Scientist: How does a nanobody grip a mostly helical surface where greasy side chains lie beside acidic ones? That is the problem at this site on HypA, a hydrogenase maturation factor from Mycolicibacterium parafortuitum.

The target is: MHEMAITLSVVDAVCEHAAGRRVHEVRLEVGALCAVVPDSMQFCFELATEGTAAAGARLDIDVRPGTGHCRTCGDDFVLADLILLCRCGSADIEVTAGRDILIRSMEVS

The starting nanobody is: DVQLQESGGGLVQAGGSLRLSCAASGSTSDILLRGWWRQAPGKEREFVARITPSGKTALADSVKGRFTISIDSAENTLALQMNRLKPEDTAVYYCFAYADGAYWGQGTQVTVSS

The predicted pose of the binder on its target:
């Protein structure tokens, strides 16, 4: 997943919701299964916000773990990476969280 | 890999116009962001304008209404139209592209005399 492409979409959404107000902070939740490098996203955010209402805004990234449900044994467990495998040995896994990127909040004035 | 070459800089009187061009070569279909930064003597490099592949633009407040950024897809060139130039626009102007990383041109001098 390209951090710059994701970040450009985030900045577009942030600036739309700001509706002309100045953006000071964006709090972003990133699912661990998105394979995003937070430091790379910080760099892309600085570039993408230049000349917008979000220029100079702080980006807080909270990486949230993935979760899965094994359809074989019924176990619910944490997914730390993209290997979808239950401890019972089954690969029949429903990903229940960790694939989303969400703007949790933004601070405007 | 992306290579960038600026052209179009020069000396112009205040109130005049210049058009800067930046030819891009290499893996240009992978470019996600293109823009212009400038650096005046003794100052930090500052943002001027940028454009996305979808055509969304952003410009620095100091140049809004005077500068226009565009892409000529037929020639794969980034352009900066600079109108109503002021002496404070004097700087080296750098073409910028972000693809698999950041790429910069060598810069082109713009000098605006009063």
């Amino acid at each position: 997943m390209h951090e710059m492409a994701i970040t450009l979409s985030v900045v577009d959404a942030v600036c739309e919701h700001a509706a002309g107000r100045r953006v000071h902070e964006v709090r972003l939740e990133v699912g661990a299964l998105c394979a995003v490098v937070p430091d790379s996203m910080q760099f892309c955010f600085e570039l993408a916000t230049e000349g917008t209402a979000a220029a100079g805004a702080r980006l807080d990234i909270d990486v949230r773990p993935g979760t899965g449900h094994c359809r074989t044994c019924g176990d619910d467990f944490v997914l730390a990476d993209l290997i979808l495998l239950c401890r019972c040995g089954s690969a029949d896994i429903e990903v229940t969280a960790g694939r989303d990127i969400l703007i949790r909040s933004m601070e405007v004035s | 890999d992306v290579q960038l070459q600026e052209s179009g800089g020069g000396l112009v009187q205040a109130g005049g116009s210049l058009r800067l061009s930046c030819a891009a070569s290499g893996s240009t279909s992978d470019i996600l962001l293109r823009g212009w930064w400038r650096q005046a003597p003794g100052k930090e490099r500052e943002f001027v304008a940028r454009i996305t592949p979808s055509g969304k633009t952003a410009l620095a407040d100091s140049v809004k209404g005077r500068f226009t950024i565009s892409i000529d897809s037929a020639e794969n060139t980034l352009a900066l139209q600079m109108n109503r130039l002021k002496p404070e626009d004097t700087a080296v102007y750098y073409c910028f592209a972000y693809a698999d990383g950041a790429y910069w041109g060598q810069g082109t001098q713009v000098t605006v005399s009063s």

Colleague: It has to cover the nonpolar groups without stranding a charge away from water. The structures and outcomes here are all computed, and none has been measured. Numbering runs sequentially along each chain, without an antibody scheme. Every swap is in the binder, and each mutant is compared with the reference, the best design so far. The starting design has no reliably predicted binding position.

Scientist: Give a verdict on L32F/F96G: tighter, looser or the same?

Colleague: Looser, by prediction. The swaps add an aromatic ring to CDR1 and remove one from CDR3. Neither design docks convincingly, so there are no contacts to explain the decline.

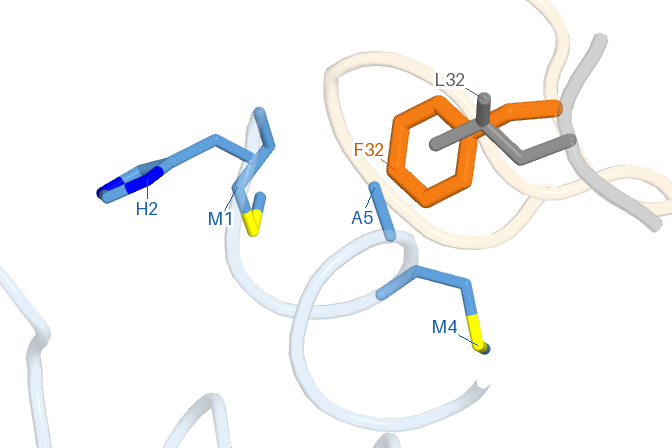
L32F beside target M1, H2, M4 and A5, with the old side chain gray, the new one orange and target residues blue. Only one of the repeated predictions is pictured each time, with dashes for its possible hydrogen bonds; the text follows the consensus of the predictions, so the two can differ.

Scientist: Suppose I say A102P would impair recognition. True?

Colleague: Not true; predicted recognition improves, and this becomes the reference. The model now settles on a binding position, although the CDR3 proline makes no consistent contact with the target. Proline restricts the backbone, so it may help by shaping the loop.

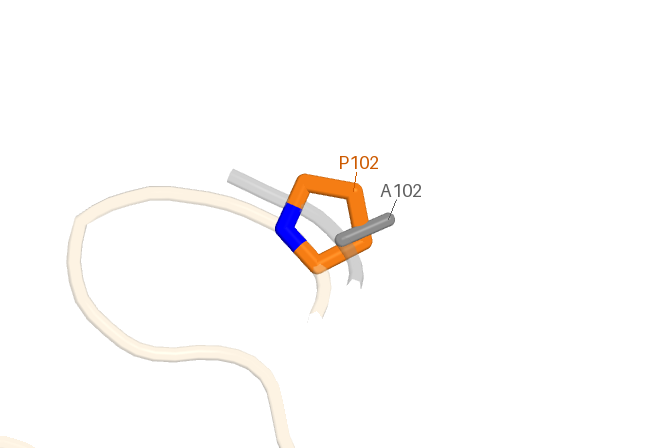
A102P, with no target residue close enough to be drawn.

Scientist: Is A58L/Y98M harmful or helpful to the complex?

Colleague: Roughly neutral in the prediction, so the reference stays. In CDR2, leucine rests against target G51 as alanine does. In CDR3, Y98 lies on target M4, F43, C44 and L47; methionine keeps the first two and trades the others for M1. Binder L32 also reaches M1, and binder W37 gains packing and a hydrogen bond with target E50. The gains and losses may cancel.

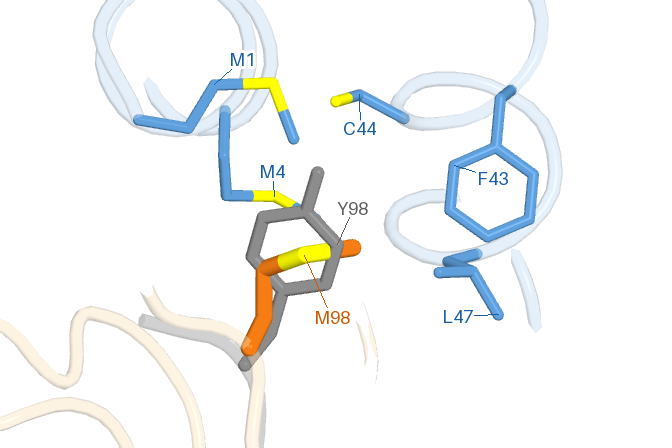
Y98M with target M1, M4, F43, C44 and L47.

Scientist: Is L33M/L59T predicted to improve on the reference?

Colleague: Yes, by a large margin, and both swaps carry forward. L33 in CDR1 only grazes target M4, L8 and L47, whereas methionine settles against M4, L47 and A48. Its flexible, unbranched chain may fit this nonpolar surface better. Position 59 in CDR2 just brushes target G51 with either residue. The contacts point toward methionine, but the pair isn't separated.

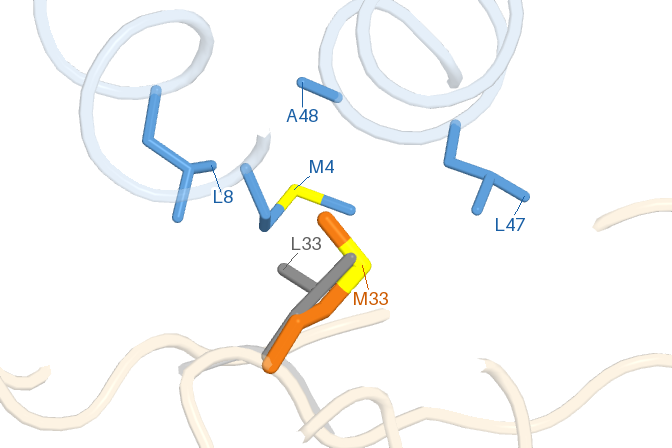
L33M with target M4, L8, L47 and A48.

Scientist: What about P53V/S54Y/K56S/Y98F: tighter, looser or the same?

Colleague: Predicted tighter, and all four enter the reference. In CDR2, P53 and S54 have no lasting contacts. Now V53 skims target L8, while Y54 lies against L8 and hydrogen bonds to the backbone of target A5. S56 replaces lysine's packing and salt bridge to target D12 with a hydrogen bond. F98, lacking tyrosine's hydroxyl, keeps target M4, F43 and L47 and exchanges C44 for M1.

Elsewhere, binder L32 gains target M1, and binder A99 forms a backbone-to-backbone hydrogen bond with it. Binder M33 loosens from M4 and A48, and binder W37 from L47. Broader coverage of the target's N-terminal end plausibly outweighs the losses, though no single swap can take the credit.

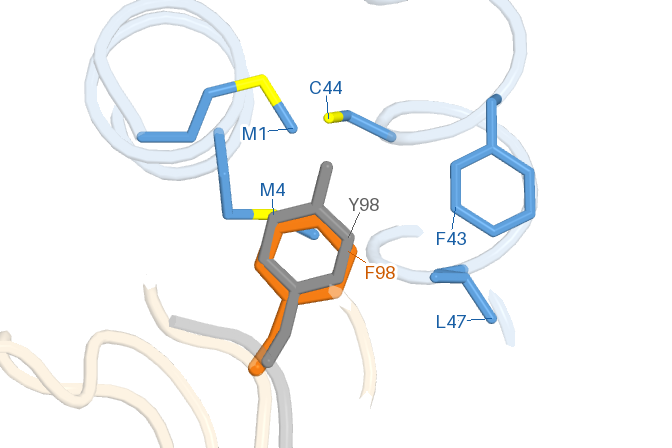
Y98F with target M1, M4, F43, C44 and L47.

Scientist: T52L/A58T would impair recognition. True?

Colleague: True, and severely in the prediction. Both CDR2 positions keep their partners, 52 on target L8 and 58 on target G51. But binder Y54 loses its packing on L8, and S56 its bond to D12. New contacts from binder M33 to M4, F96 to L47 and R50 to the backbone of target E50 don't compensate. The larger side chains may nudge CDR2 out of place.

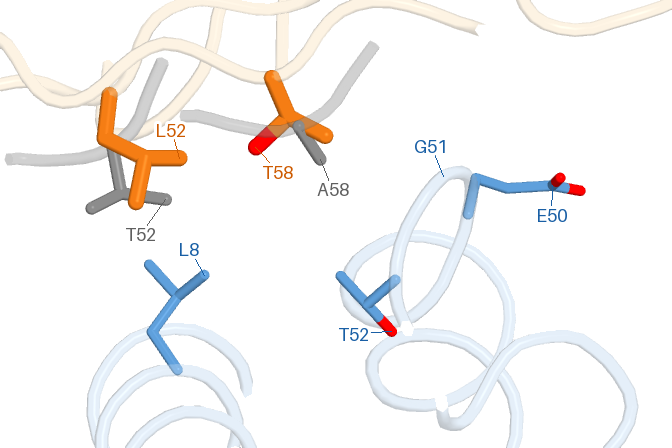
A58T and T52L with target L8, E50, G51 and T52.

Scientist: Does D30G harm or help?

Colleague: Neither; predicted binding is about level, and the reference keeps aspartate. This CDR1 position has no regular partner on the target with either residue, which may be why losing the charge matters little.

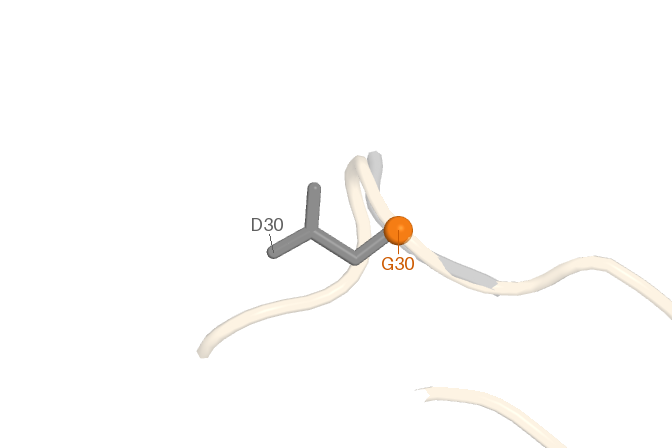
D30G, with no target residue near enough to show.

Scientist: Would Y54S/F96K be an improvement?

Colleague: No, a large predicted step backward. Serine finds a hydrogen bond to target D12, but gives up tyrosine's bond to the A5 backbone and its cover of L8. F96 lightly touches target L47, while lysine makes no stable contact. Binder L32 also loses M1, and F98 loses F43. One new polar contact seems a poor exchange for so much nonpolar packing.

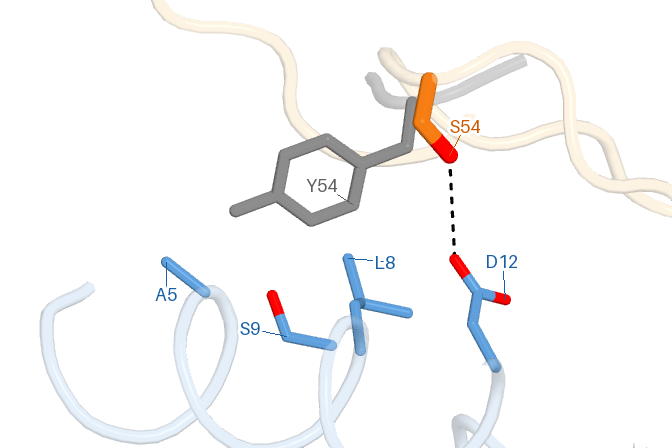
Y54S with target A5, L8, S9 and D12.

Scientist: Your verdict on T59Y: tighter, looser or the same?

Colleague: About the same, as modelled, so threonine stays. Tyrosine only brushes target G51, just as threonine does. The ring apparently finds no extra surface to cover.

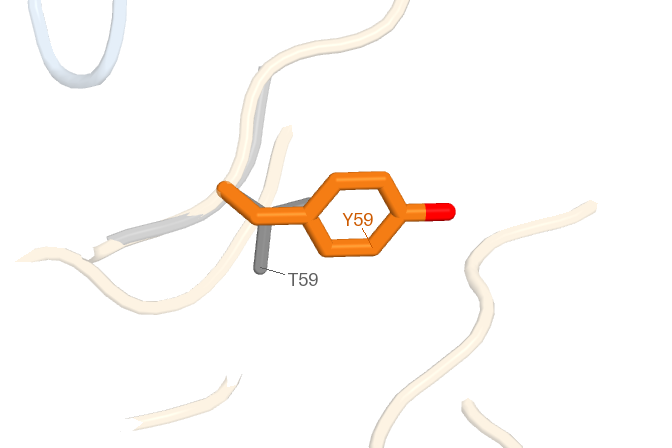
T59Y, with no target residue drawn.

Scientist: I propose that L32F/Y54G/F96L/F98E impairs recognition. True?

Colleague: True; predicted recognition falls sharply, and no dependable binding position remains. In the reference, L32 covers target M1, M4 and A5, Y54 holds A5 and L8, and F96 grazes L47. Glycine removes the Y54 ring, and glutamate brings a charge to where F98 meets M1, M4, F43 and L47. Burying that charge would probably be costly, but four swaps blur the cause.

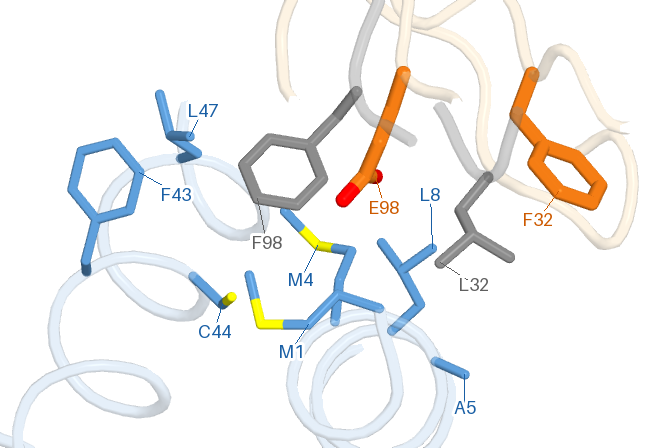
F98E and L32F laid onto the earlier design's pose, with target M1, M4, A5, L8, F43, C44 and L47.

Scientist: Is L32E/Y54N/S56Y/A99K helpful or harmful?

Colleague: Very harmful in the prediction, with no trustworthy docking. Glutamate replaces a leucine that faces nonpolar residues, and asparagine offers less cover for target L8. Tyrosine is much bulkier than the serine bonded to D12. A99 binds target M1 through its backbone, which lysine retains, so that swap's role is especially unclear.

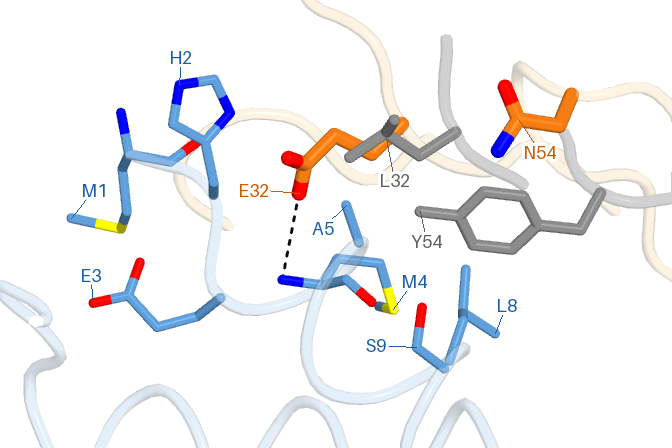
L32E and Y54N with target M1, H2, E3, M4, A5, L8 and S9.

Scientist: Does T52S/S56R improve on the reference?

Colleague: No, it is a predicted step backward. Serine at 52 still contacts target L8, with one methyl group fewer. Arginine lies against target D12, but loses the hydrogen bond and forms no salt bridge. Either change could be responsible, and placing opposite charges close together doesn't guarantee that they pair.

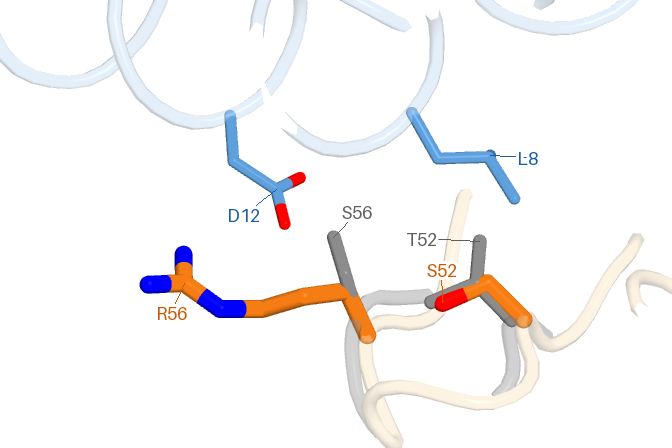
S56R and T52S with target L8 and D12.

Scientist: And A58K: tighter, looser or the same?

Colleague: Much looser, the model predicts, and the binding position becomes uncertain. Alanine sits against target G51, where the lack of a side chain allows a close approach. Leucine is tolerated at 58 in an earlier background, alongside Y98M, so size may not be the whole story. Lysine's charge or length may suit this spot poorly, even with target E50 nearby.

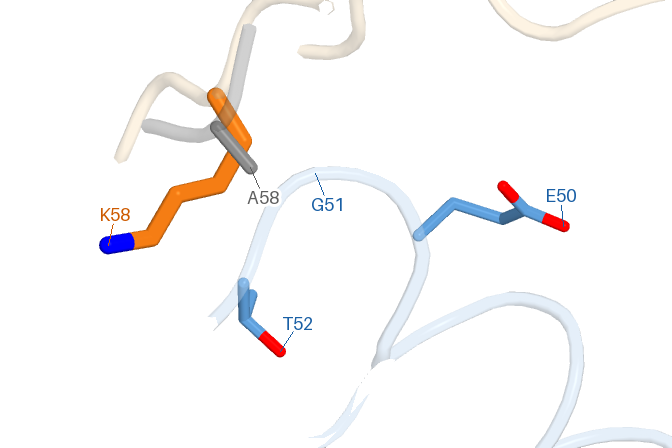
A58K with target E50, G51 and T52.

Scientist: True or not: L32Y/R50D/A58S/F98W would impair recognition?

Colleague: True, with a large predicted loss and no convincing complex. Binder R50 in CDR2 hydrogen bonds to the backbone of target A48, and aspartate can't donate such a bond. Tyrosine and tryptophan may crowd the surface around target M1 and M4, while serine adds polarity against G51. Their separate effects are unknown.

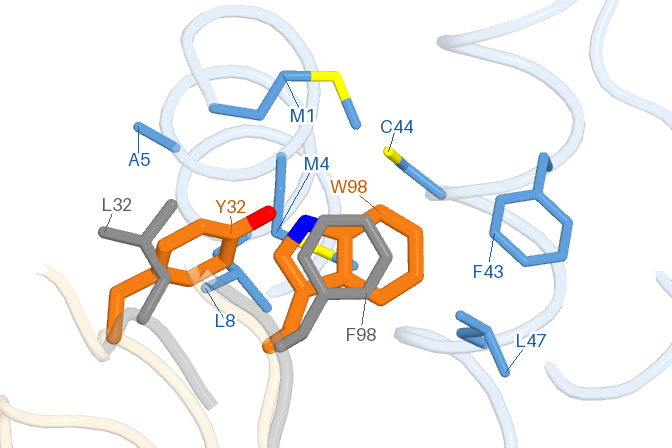
F98W and L32Y laid onto the earlier design's pose, with target M1, M4, A5, L8, F43, C44 and L47.

Scientist: Does L32G/M33L help or harm?

Colleague: It is predicted to harm greatly, leaving no settled binding position. Glycine removes the side chain covering target M1, M4 and A5. M33 by now only skims target M4, L8, L47 and A48, so the missing leucine at 32 is a plausible cause, though returning 33 to leucine could contribute.

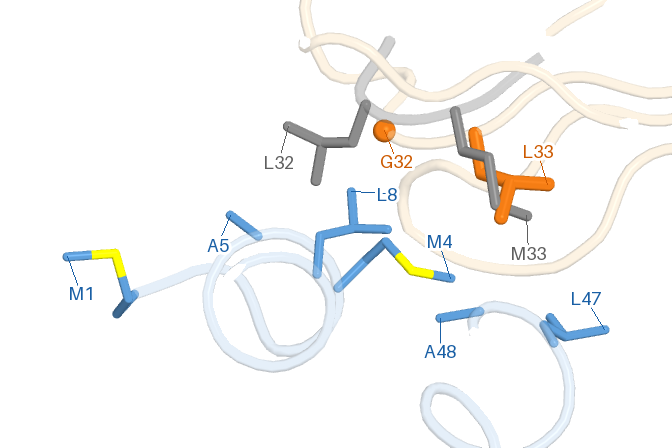
L32G and M33L with target M1, M4, A5, L8, L47 and A48.

Scientist: Is T52I/S56A/F96V/F98L an improvement?

Colleague: No, a large step backward in the prediction, again without reliable docking. Isoleucine enlarges the residue against target L8, and alanine can't hydrogen bond to D12. Valine and leucine replace the rings facing L47 and, for F98, also M1, M4 and F43. All four new residues are nonpolar, which suggests that greasiness needs a matching shape.

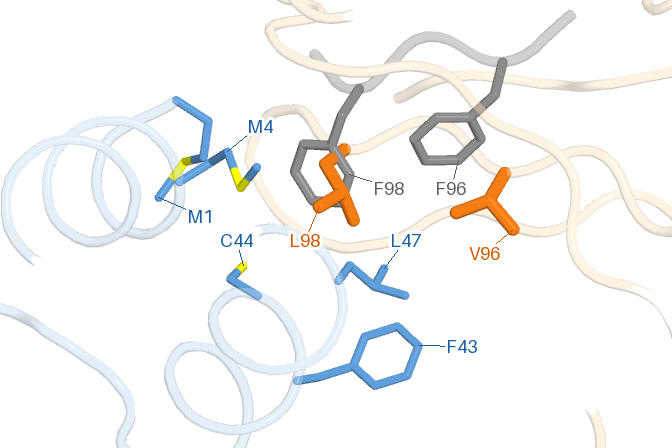
F98L and F96V with target M1, M4, F43, C44 and L47.

Scientist: Which design comes out best overall?

Colleague: The one carrying L33M/P53V/S54Y/K56S/L59T/Y98F/A102P. It is predicted to bind far better than the start, with moderate confidence in its interface.

Its sequence is: DVQLQESGGGLVQAGGSLRLSCAASGSTSDILMRGWWRQAPGKEREFVARITVYGSTATADSVKGRFTISIDSAENTLALQMNRLKPEDTAVYYCFAFADGPYWGQGTQVTVSS

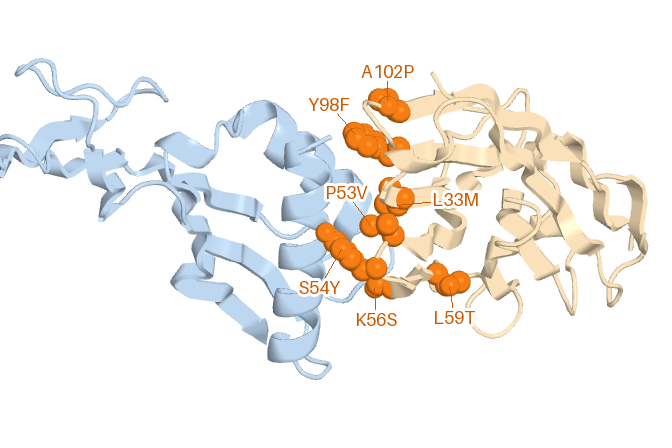
The whole final complex, with the target pale blue, the binder pale orange and side chains that differ from the start as orange spheres.

Scientist: So what does this target want from a binder?

Colleague: The predictions favor fitted nonpolar cover of target M1, M4, A5, L8, F43 and L47. That comes from leucine at binder 32 and aromatic rings at 54 and 98, with threonine at 52 and methionine nearby at 33. Binder A58 and framework F47 lie against target G51, and F47 also meets target E50.

Hydrogen bonds complete the interface: binder Y54 and R50 to the backbones of target A5 and A48, S56 to D12, and the A99 backbone to M1. Proline at 102 is favored without steady contact, while 30 and 59 tolerate the swaps tried.

The predictions argue most directly against lysine at 58. From combined swaps, they also suggest avoiding charges at 32, 96 and 98, shrinking 32 or 54, and enlarging 52.